# Editing an antibody Fv against fungal ribosomal protein L24

The target is L24, a large-subunit ribosomal protein from Agaricomycotina, and the sequence may cover just one domain. The site combines a charged helix near the N-terminus with strands carrying hydrophobic and acidic side chains.

Target sequence: MSSPLSKELRSKHTTRSLPIRKDDEVLIVRGKYKGREGKVTQVYRKKWVIHVERVHVEKSNAATVPVGIHPSNVVITNLKLDSDRRAILERKGSKESAKTEKKESGDVEMVE

Starting Fv: VH: EVQLLESGGGLVQPGGSLRLSCAASGFLTSFKSMNWVRQAPGKGLEWVSSIYSDDGSTYYADSVKGRFTISRDNSKNTLYLQMNSLRAEDTAVYYCAGNGFRPSKRVWGQGTTVTVSS VL: DIQMTQSPSSLSASVGDRVTITCRSSQRIEIWLNWYQQKPGKAPKLLIFVTEFLASGVPSRFRGSGSETDFTLTISGLQPEDSATYYCQQSHSLLPTFGGGTKVEIK

Folding the sequences together gives this model.
């Protein structure tokens, strides 16, 4: 259950997408709620949706409920990092860096 | 909200040096990147340099590469631009700009004026 | 470097007019384009981010569109306070570059 990274994050981590997690920051780029930014509050793998902070609707009983957003409709703009995730990024970055070095050589090109 | 204030501008002769400072009212690490952008009199905006919070990586426009150095002191919440071998075409207002972690978050200072003239 | 070409360099229009400003990049930049508004003596202010999304407090008369290499800023119903210079800026590269600017004046 993955979402694309922002261009900046792709350049910094040499990775195009990542499994989305709670506490990541996202921008919604498609759908009714496009343009909204927020932190991921819940990830529902079985239903293939996420909840984004302050993105909800009011029910007829005045209660507010979160809106399910499909991960393909968001871009990750900031990553919540822990040791497990850093290890994943390092492994994925090594593979992408090797491909980039073969084409352009040097660490400088990864920022593009 | 973090505010930015530039200082250190002035009149300098060609070939001279000058160091600009940008004081933040909060943590520099609240920005994903810090930037210098300049604007020559009557001209448009030109990006000069960036420094990233996560790894300290630095980037420069070709027009200043090798002459300018961006740096920061996170304990003082201050961004710097060391400008060496100054030329007349470096005459501009220099802005400090912070890019937040959300694409919608962009903070700019008021600018400081650098004049390179004999 | 990715070069950004804005058109026109200046324009003069009446209150209520529709104004269109274009920005073309020398390379594909997907959707990673921002628009800034700058009034004389002031720092630039973010107007639109990621091609089409309005920054906080920006009136809905401003609209951004485009993709890849061709982008447009439209002001529908020009107001006196919209007199300013507008700049596009790509953020596709870690070497972000600006367009040359479009000065909008009220007749």
């Amino acid at each position: 259950m993955s979402s694309p990274l922002s261009k900046e994050l792709r350049s910094k981590h040499t990775t195009r997408s990542l499994p989305i997690r709670k506490d990541d920051e996202v921008l919604i780029v498609r759908g009714k709620y496009k343009g909204r930014e927020g932190k991921v509050t819940q990830v529902y793998r079985k239903k293939w949706v996420i909840h984004v902070e302050r993105v909800h609707v009011e029910k007829s009983n005045a209660a507010t409920v979160p809106v399910g957003i499909h991960p393909s409709n968001v871009v990750i703009t900031n990553l919540k990092l822990d040791s497990d995730r850093r290890a994943i990024l390092e492994r994925k970055g090594s593979k992408e860096s090797a491909k980039t070095e073969k084409k352009e050589s040097g660490d400088v090109e990864m920022v593009e | 909200e973090v505010q930015l204030l530039e200082s250190g501008g002035g009149l300098v002769q060609p070939g001279g040096s000058l160091r600009l400072s940008c004081a933040a009212s909060g943590f520099l690490t609240s920005f994903k990147s810090m930037n210098w952008v300049r604007q020559a009199p009557g001209k448009g905006l030109e990006w000069v340099s960036s420094i990233y919070s996560d790894d300290g990586s630095t980037y420069y426009a070709d027009s200043v590469k090798g002459r300018f150095t961006i740096s920061r002191d996170n304990s003082k919440n201050t961004l710097y631009l060391q400008m060496n071998s100054l030329r007349a075409e470096d005459t501009a207002v220099y802005y400090c700009a912070g890019n937040g972690f959300r694409p919608s978050k962009r903070v700019w200072g008021q600018g400081t004026t650098v004049t390179v003239s004999s | 470097d990715i070069q950004m070409t804005q058109s026109p360099s200046s324009l003069s229009a009446s209150v209520g007019d529709r104004v269109t400003i274009t920005c073309r990049s020398s390379q594909r930049i997907e959707i990673w384009l921002n628009w800034y508004q700058q009034k004389p003596g002031k720092a630039p202010k973010l107007l639109i981010f990621v091609t089409e999304f309005l920054a906080s407090g920006v009136p809905s008369r401003f609209r951004g569109s485009g993709s890849e290499t061709d982008f447009t800023l439209t002001i529908s119903g020009l107001q006196p306070e919209d007199s300013a210079t507008y700049y596009c800026q790509q953020s596709h590269s870690l070497l972000p570059t600006f367009g040359g600017g479009t000065k909008v004046e009220i007749k």

All structures and binding effects here are computed, not measured. Numbering runs sequentially along each chain rather than by an antibody scheme. Binder residues are labelled heavy or light, and the rest belong to the target. Each mutant is built on and compared with the reference, the best design so far.

## Heavy D54->E

Heavy D54, in CDR-H2, forms a salt bridge with K12. In silico, lengthening it improves affinity, and this mutant becomes the reference.

The glutamate gives up K12 and rests against L81, while heavy K32 loses its packing against E8. Extra reach may help, but these contacts don't clearly explain the gain.

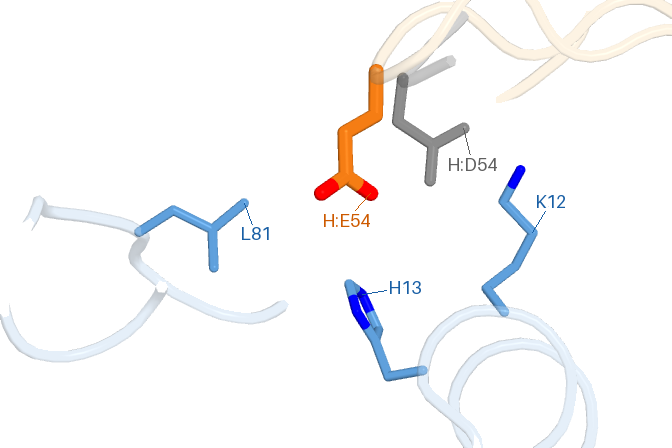
Heavy D54->E near K12, H13 and L81, with the old side chain gray, the new one orange and target residues blue. These views use one predicted model apiece and draw its polar contacts as dashes; some don't hold up in repeat predictions, and the text doesn't count them.

## Heavy Y52->R and heavy S104->P

Heavy Y52 (CDR-H2) hydrogen-bonds to E8 and lies against E8 and K12. Heavy S104 (CDR-H3) hydrogen-bonds to E37, partly through backbone. The mutant is predicted to bind far worse.

No reliable binding mode emerges. Arginine puts positive charge near K12, and proline has neither a hydroxyl nor a backbone NH to donate. Either could be responsible.

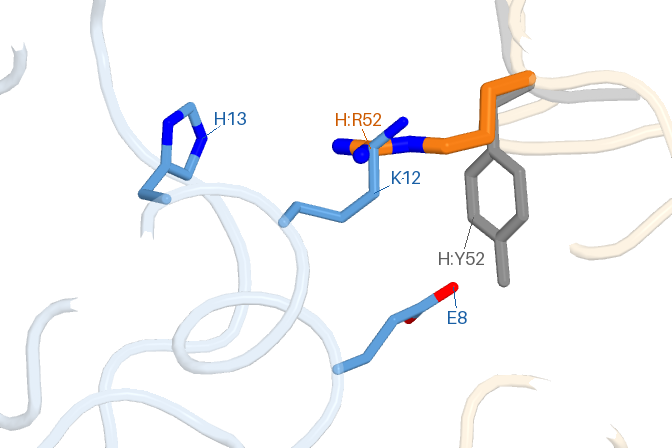
Heavy Y52->R overlaid on the earlier pose, with E8, K12 and H13.

## Heavy G56->W and heavy T58->F

Neither CDR-H2 residue holds a steady contact with the target. The mutant is modelled to engage the target more strongly and becomes the reference.

The pose shifts, heavy W56 meets M110, heavy F58 meets V108 and E109, and heavy K32 settles back against E8. The rings probably add nonpolar contact with the target's C-terminal tail, though their contributions can't be separated.

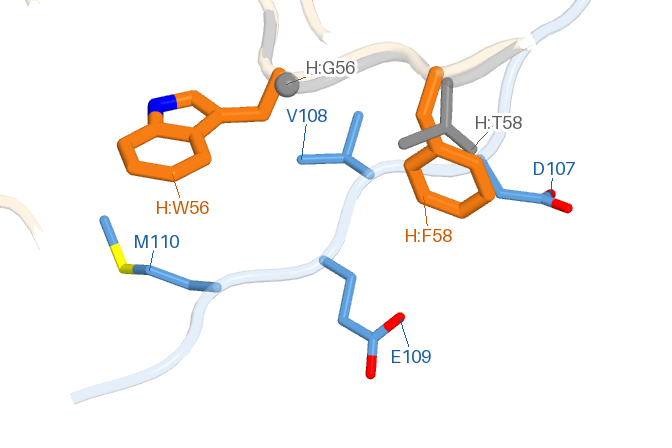
Heavy G56->W and T58->F beside D107, V108, E109 and M110, with the old binder overlaid on the new pose.

## Heavy Y52->L and heavy Y59->L

Heavy Y52 holds E8 and K12, while nearby heavy Y59 only grazes K12, S105 and G106. In silico, affinity falls far below the reference's.

Neither leucine keeps a steady contact, and the pose moves. Heavy E54 picks up K12, but heavy D55 and S57 lose their bonds to it, and light L94 leaves S11. Losing heavy Y52's ring and hydroxyl is a plausible cause, although it is never edited alone.

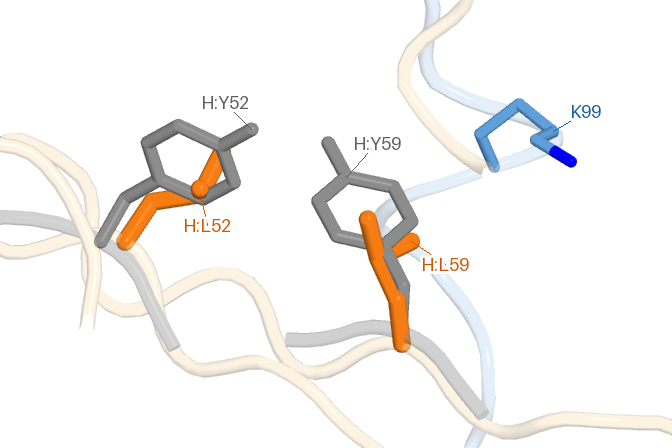
Heavy Y52->L and Y59->L with K99, the old binder overlaid on the new pose.

## Heavy D55->W

Heavy D55, in CDR-H2, makes a salt bridge with K12. The mutant is predicted to bind much worse.

The tryptophan lies against K12 and H13 in a shifted pose. Light L94 gains contact with E8, but heavy Y52 lets go of E8 and heavy K32 no longer packs there. Bulk seems a poor substitute for the charge pair.

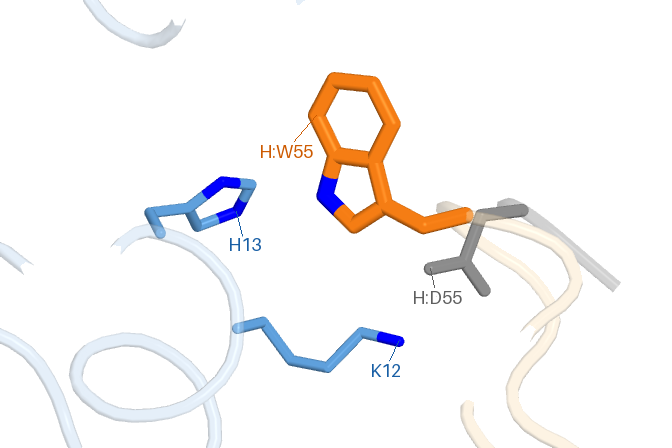
Heavy D55->W beside K12 and H13.

## Heavy D55->S and light E30->R

Heavy D55 pairs with K12, and light E30 (CDR-L1) pairs with R10. Modelled engagement is far weaker than the reference's.

The complex has no dependable pose. Both salt bridges lose their acid, and the new arginine would face R10, so the pair probably spoils the charge match with the helix.

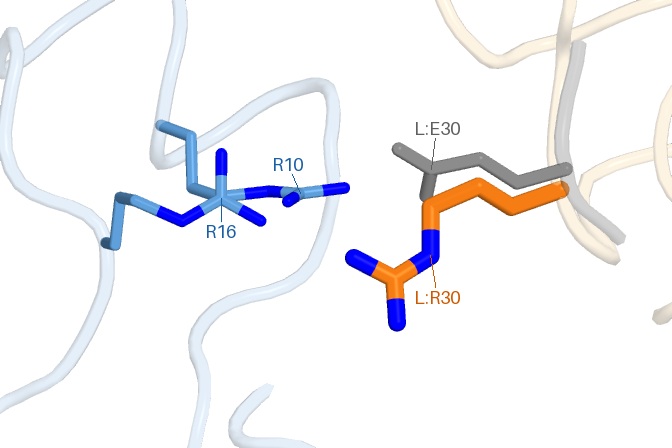
Light E30->R overlaid on the earlier pose, with R10 and R16.

## Heavy E54->D

This edit restores the starting residue where heavy E54 touches L81. In silico, affinity is on par with the reference, which keeps its glutamate.

The pose shifts and the aspartate only brushes K12. The earlier advantage of glutamate apparently depends on context, since it doesn't show once the CDR-H2 aromatics are present.

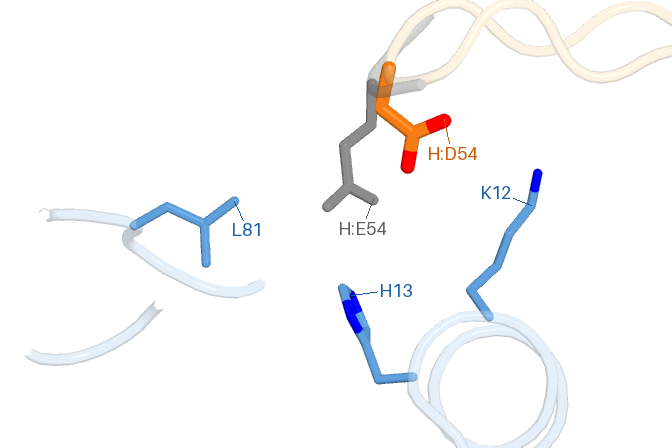
Heavy E54->D near K12, H13 and L81.

## Light H92->Y

Light H92, in CDR-L3, rests against K7. The mutant is predicted to bind better and becomes the reference.

The tyrosine touches the same lysine in a shifted pose. Its larger ring may cover the lysine's aliphatic stem better, but no new partner accounts for the gain.

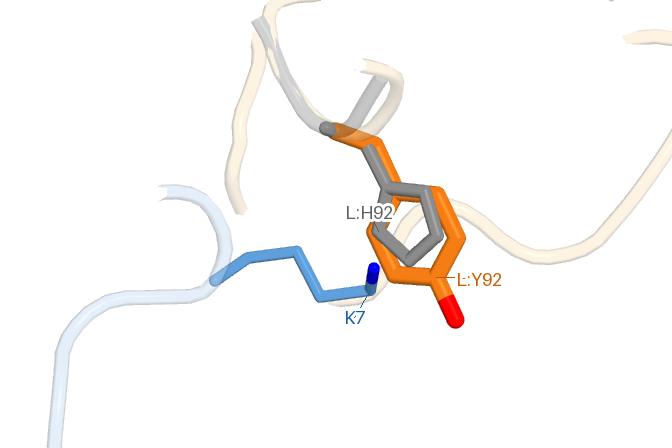
Light H92->Y beside K7.

## Light I31->M

Light I31, in CDR-L1, has no steady target contact. The mutant is expected to engage the target about as strongly as the reference, and the edit isn't kept.

Methionine reaches V29, while heavy R102 comes close to the like-charged R54. The effects may cancel, or both may be too small to matter.

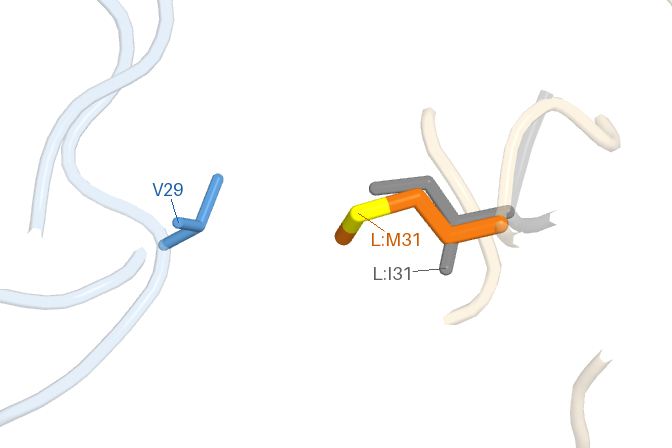
Light I31->M beside V29.

## Heavy N99->D

Heavy N99, in CDR-H3, makes no lasting contact with the target. In silico, affinity declines sharply.

The aspartate makes none either, yet the pose shifts, heavy Y52 loses its hydrogen bond to E8, and light F49 leaves L27. The effect looks indirect, perhaps because the added charge disturbs the loop's shape.

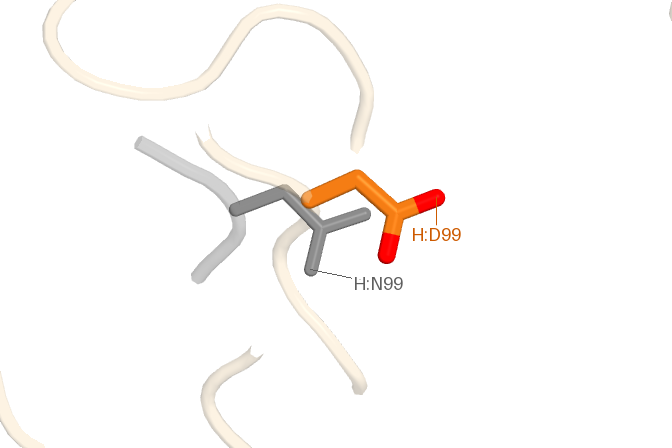
Heavy N99->D, with no target residue close enough to draw.

## Heavy K32->Y

Heavy K32, in CDR-H1, lies against E8 and forms a salt bridge with it. The mutant is predicted to bind far worse.

It can't be placed on the target with confidence. Tyrosine removes the positive charge and adds a rigid ring, which suggests E8 needs a flexible, basic partner here.

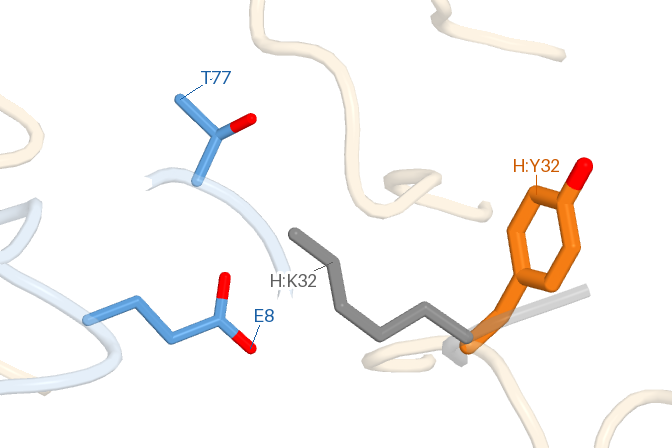
Heavy K32->Y with E8 and T77.

## Heavy F101->I and light F49->T

Heavy F101 (CDR-H3) touches N78, and framework residue light F49 covers L27 and E37. The mutant is modelled to engage the target less strongly than the reference.

The isoleucine contacts E25 and N78, but the threonine finds no steady partner. As the pose shifts, heavy S104 loses its backbone hydrogen bond to E37, while heavy W56 and F58 regain contacts with M110 and V108 that the reference lacks. Uncovering L27 and loosening E37 may outweigh those gains.

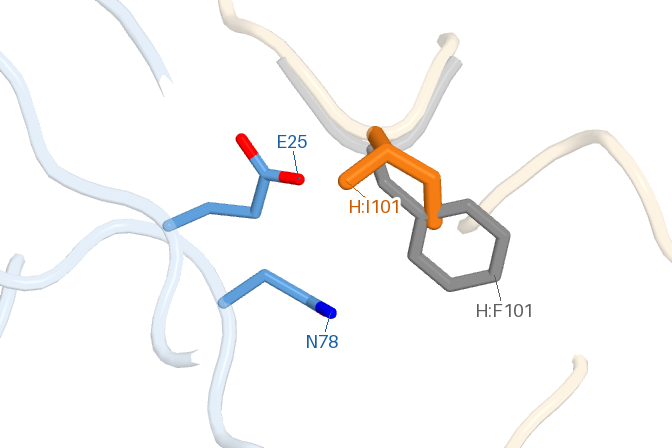
Heavy F101->I beside E25 and N78.

## Light V50->P and light L94->T

Light V50 (CDR-L2) touches L27, and light L94 (CDR-L3) touches S11. In silico, affinity drops far below the reference's.

Proline still reaches L27, but threonine has no steady contact. In the shifted pose, light F49 leaves L27, light W32 leaves K7, and heavy S57 loses its hydrogen bond to K12. A distorted CDR-L2 or the loss of leucine's reach could each unseat the binder.

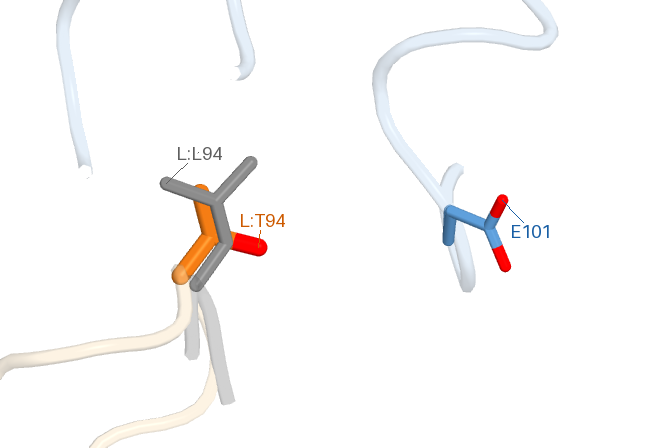
Light L94->T with E101, the old binder overlaid on the new pose.

## Heavy F101->Y and light V50->L

Heavy F101 sits against N78 and light V50 against L27. The mutant is predicted to bind much worse.

No trustworthy pose results. Both edits modestly enlarge a side chain already in contact, so crowding is plausible at either position.

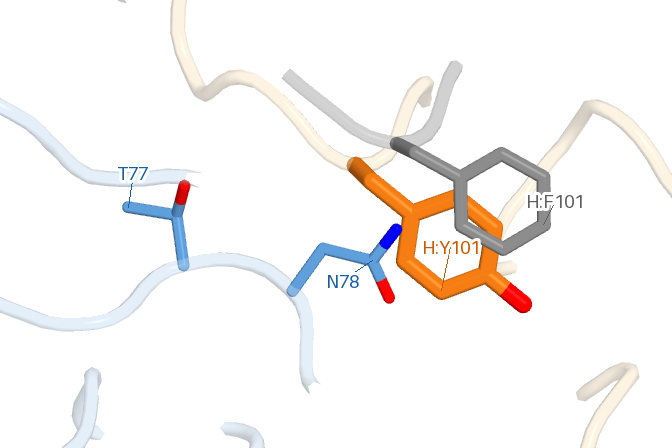
Heavy F101->Y with T77 and N78.

## Heavy S104->N and light F49->N

Heavy S104 hydrogen-bonds to E37, and light F49 lies over E37 and L27. Modelled engagement is far weaker than the reference's.

Again the binder's placement is uncertain. Asparagine may be too long for the serine's spot or too polar to cover L27, and this mutant can't distinguish the two.

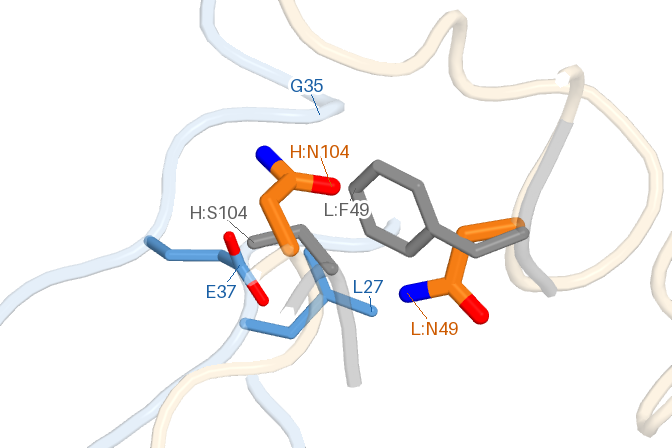
Heavy S104->N and light F49->N overlaid on the earlier pose, with L27, G35 and E37.

## The resulting design

The best design is the light H92->Y mutant, which also carries heavy D54->E, G56->W and T58->F. It is predicted to bind far better than the start, with a confidently modelled interface.

Final Fv: VH: EVQLLESGGGLVQPGGSLRLSCAASGFLTSFKSMNWVRQAPGKGLEWVSSIYSEDWSFYYADSVKGRFTISRDNSKNTLYLQMNSLRAEDTAVYYCAGNGFRPSKRVWGQGTTVTVSS VL: DIQMTQSPSSLSASVGDRVTITCRSSQRIEIWLNWYQQKPGKAPKLLIFVTEFLASGVPSRFRGSGSETDFTLTISGLQPEDSATYYCQQSYSLLPTFGGGTKVEIK

Here heavy E54 forms a salt bridge with R86, and heavy F58 and Y60 lie against E109. Heavy W56 has no steady contact, so the details at the tail deserve caution.

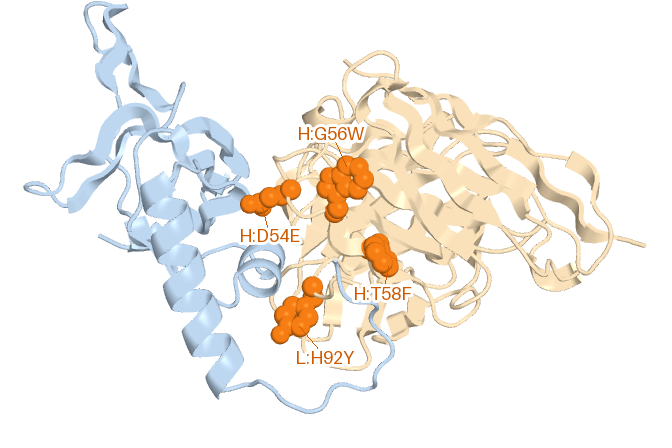
The final complex, with the target pale blue, the binder pale orange and side chains that differ from the start as orange spheres.

## What this target wants

At the helix, the predictions favor matched charges: lysine at heavy 32 for E8, and acids at heavy 55 for K12 and light 30 for R10. They also favor rings, with heavy Y52 on E8 and K12, and light W32 and Y92 on K7. Light L94 adds contact with S11.

Across the strands, the favored design covers L27 with hydrophobic light F49, V50 and F53, and places heavy F101 on N78 and the small heavy S104 on E37. Heavy R102 pairs with E25 and E53, and light E52 with K34, though neither is tested by an edit.

Aromatics at heavy 56 and 58 are favored as a pair, and heavy 54 accepts either acid. The predictions argue against removing the salt bridges of heavy K32 and D55, or adding an acid at heavy 99. With less certainty, because those edits come in pairs, they also discourage prolines at heavy 104 or light 50, small polar residues at light 49 or 94, and bigger side chains at heavy 101 or light 50.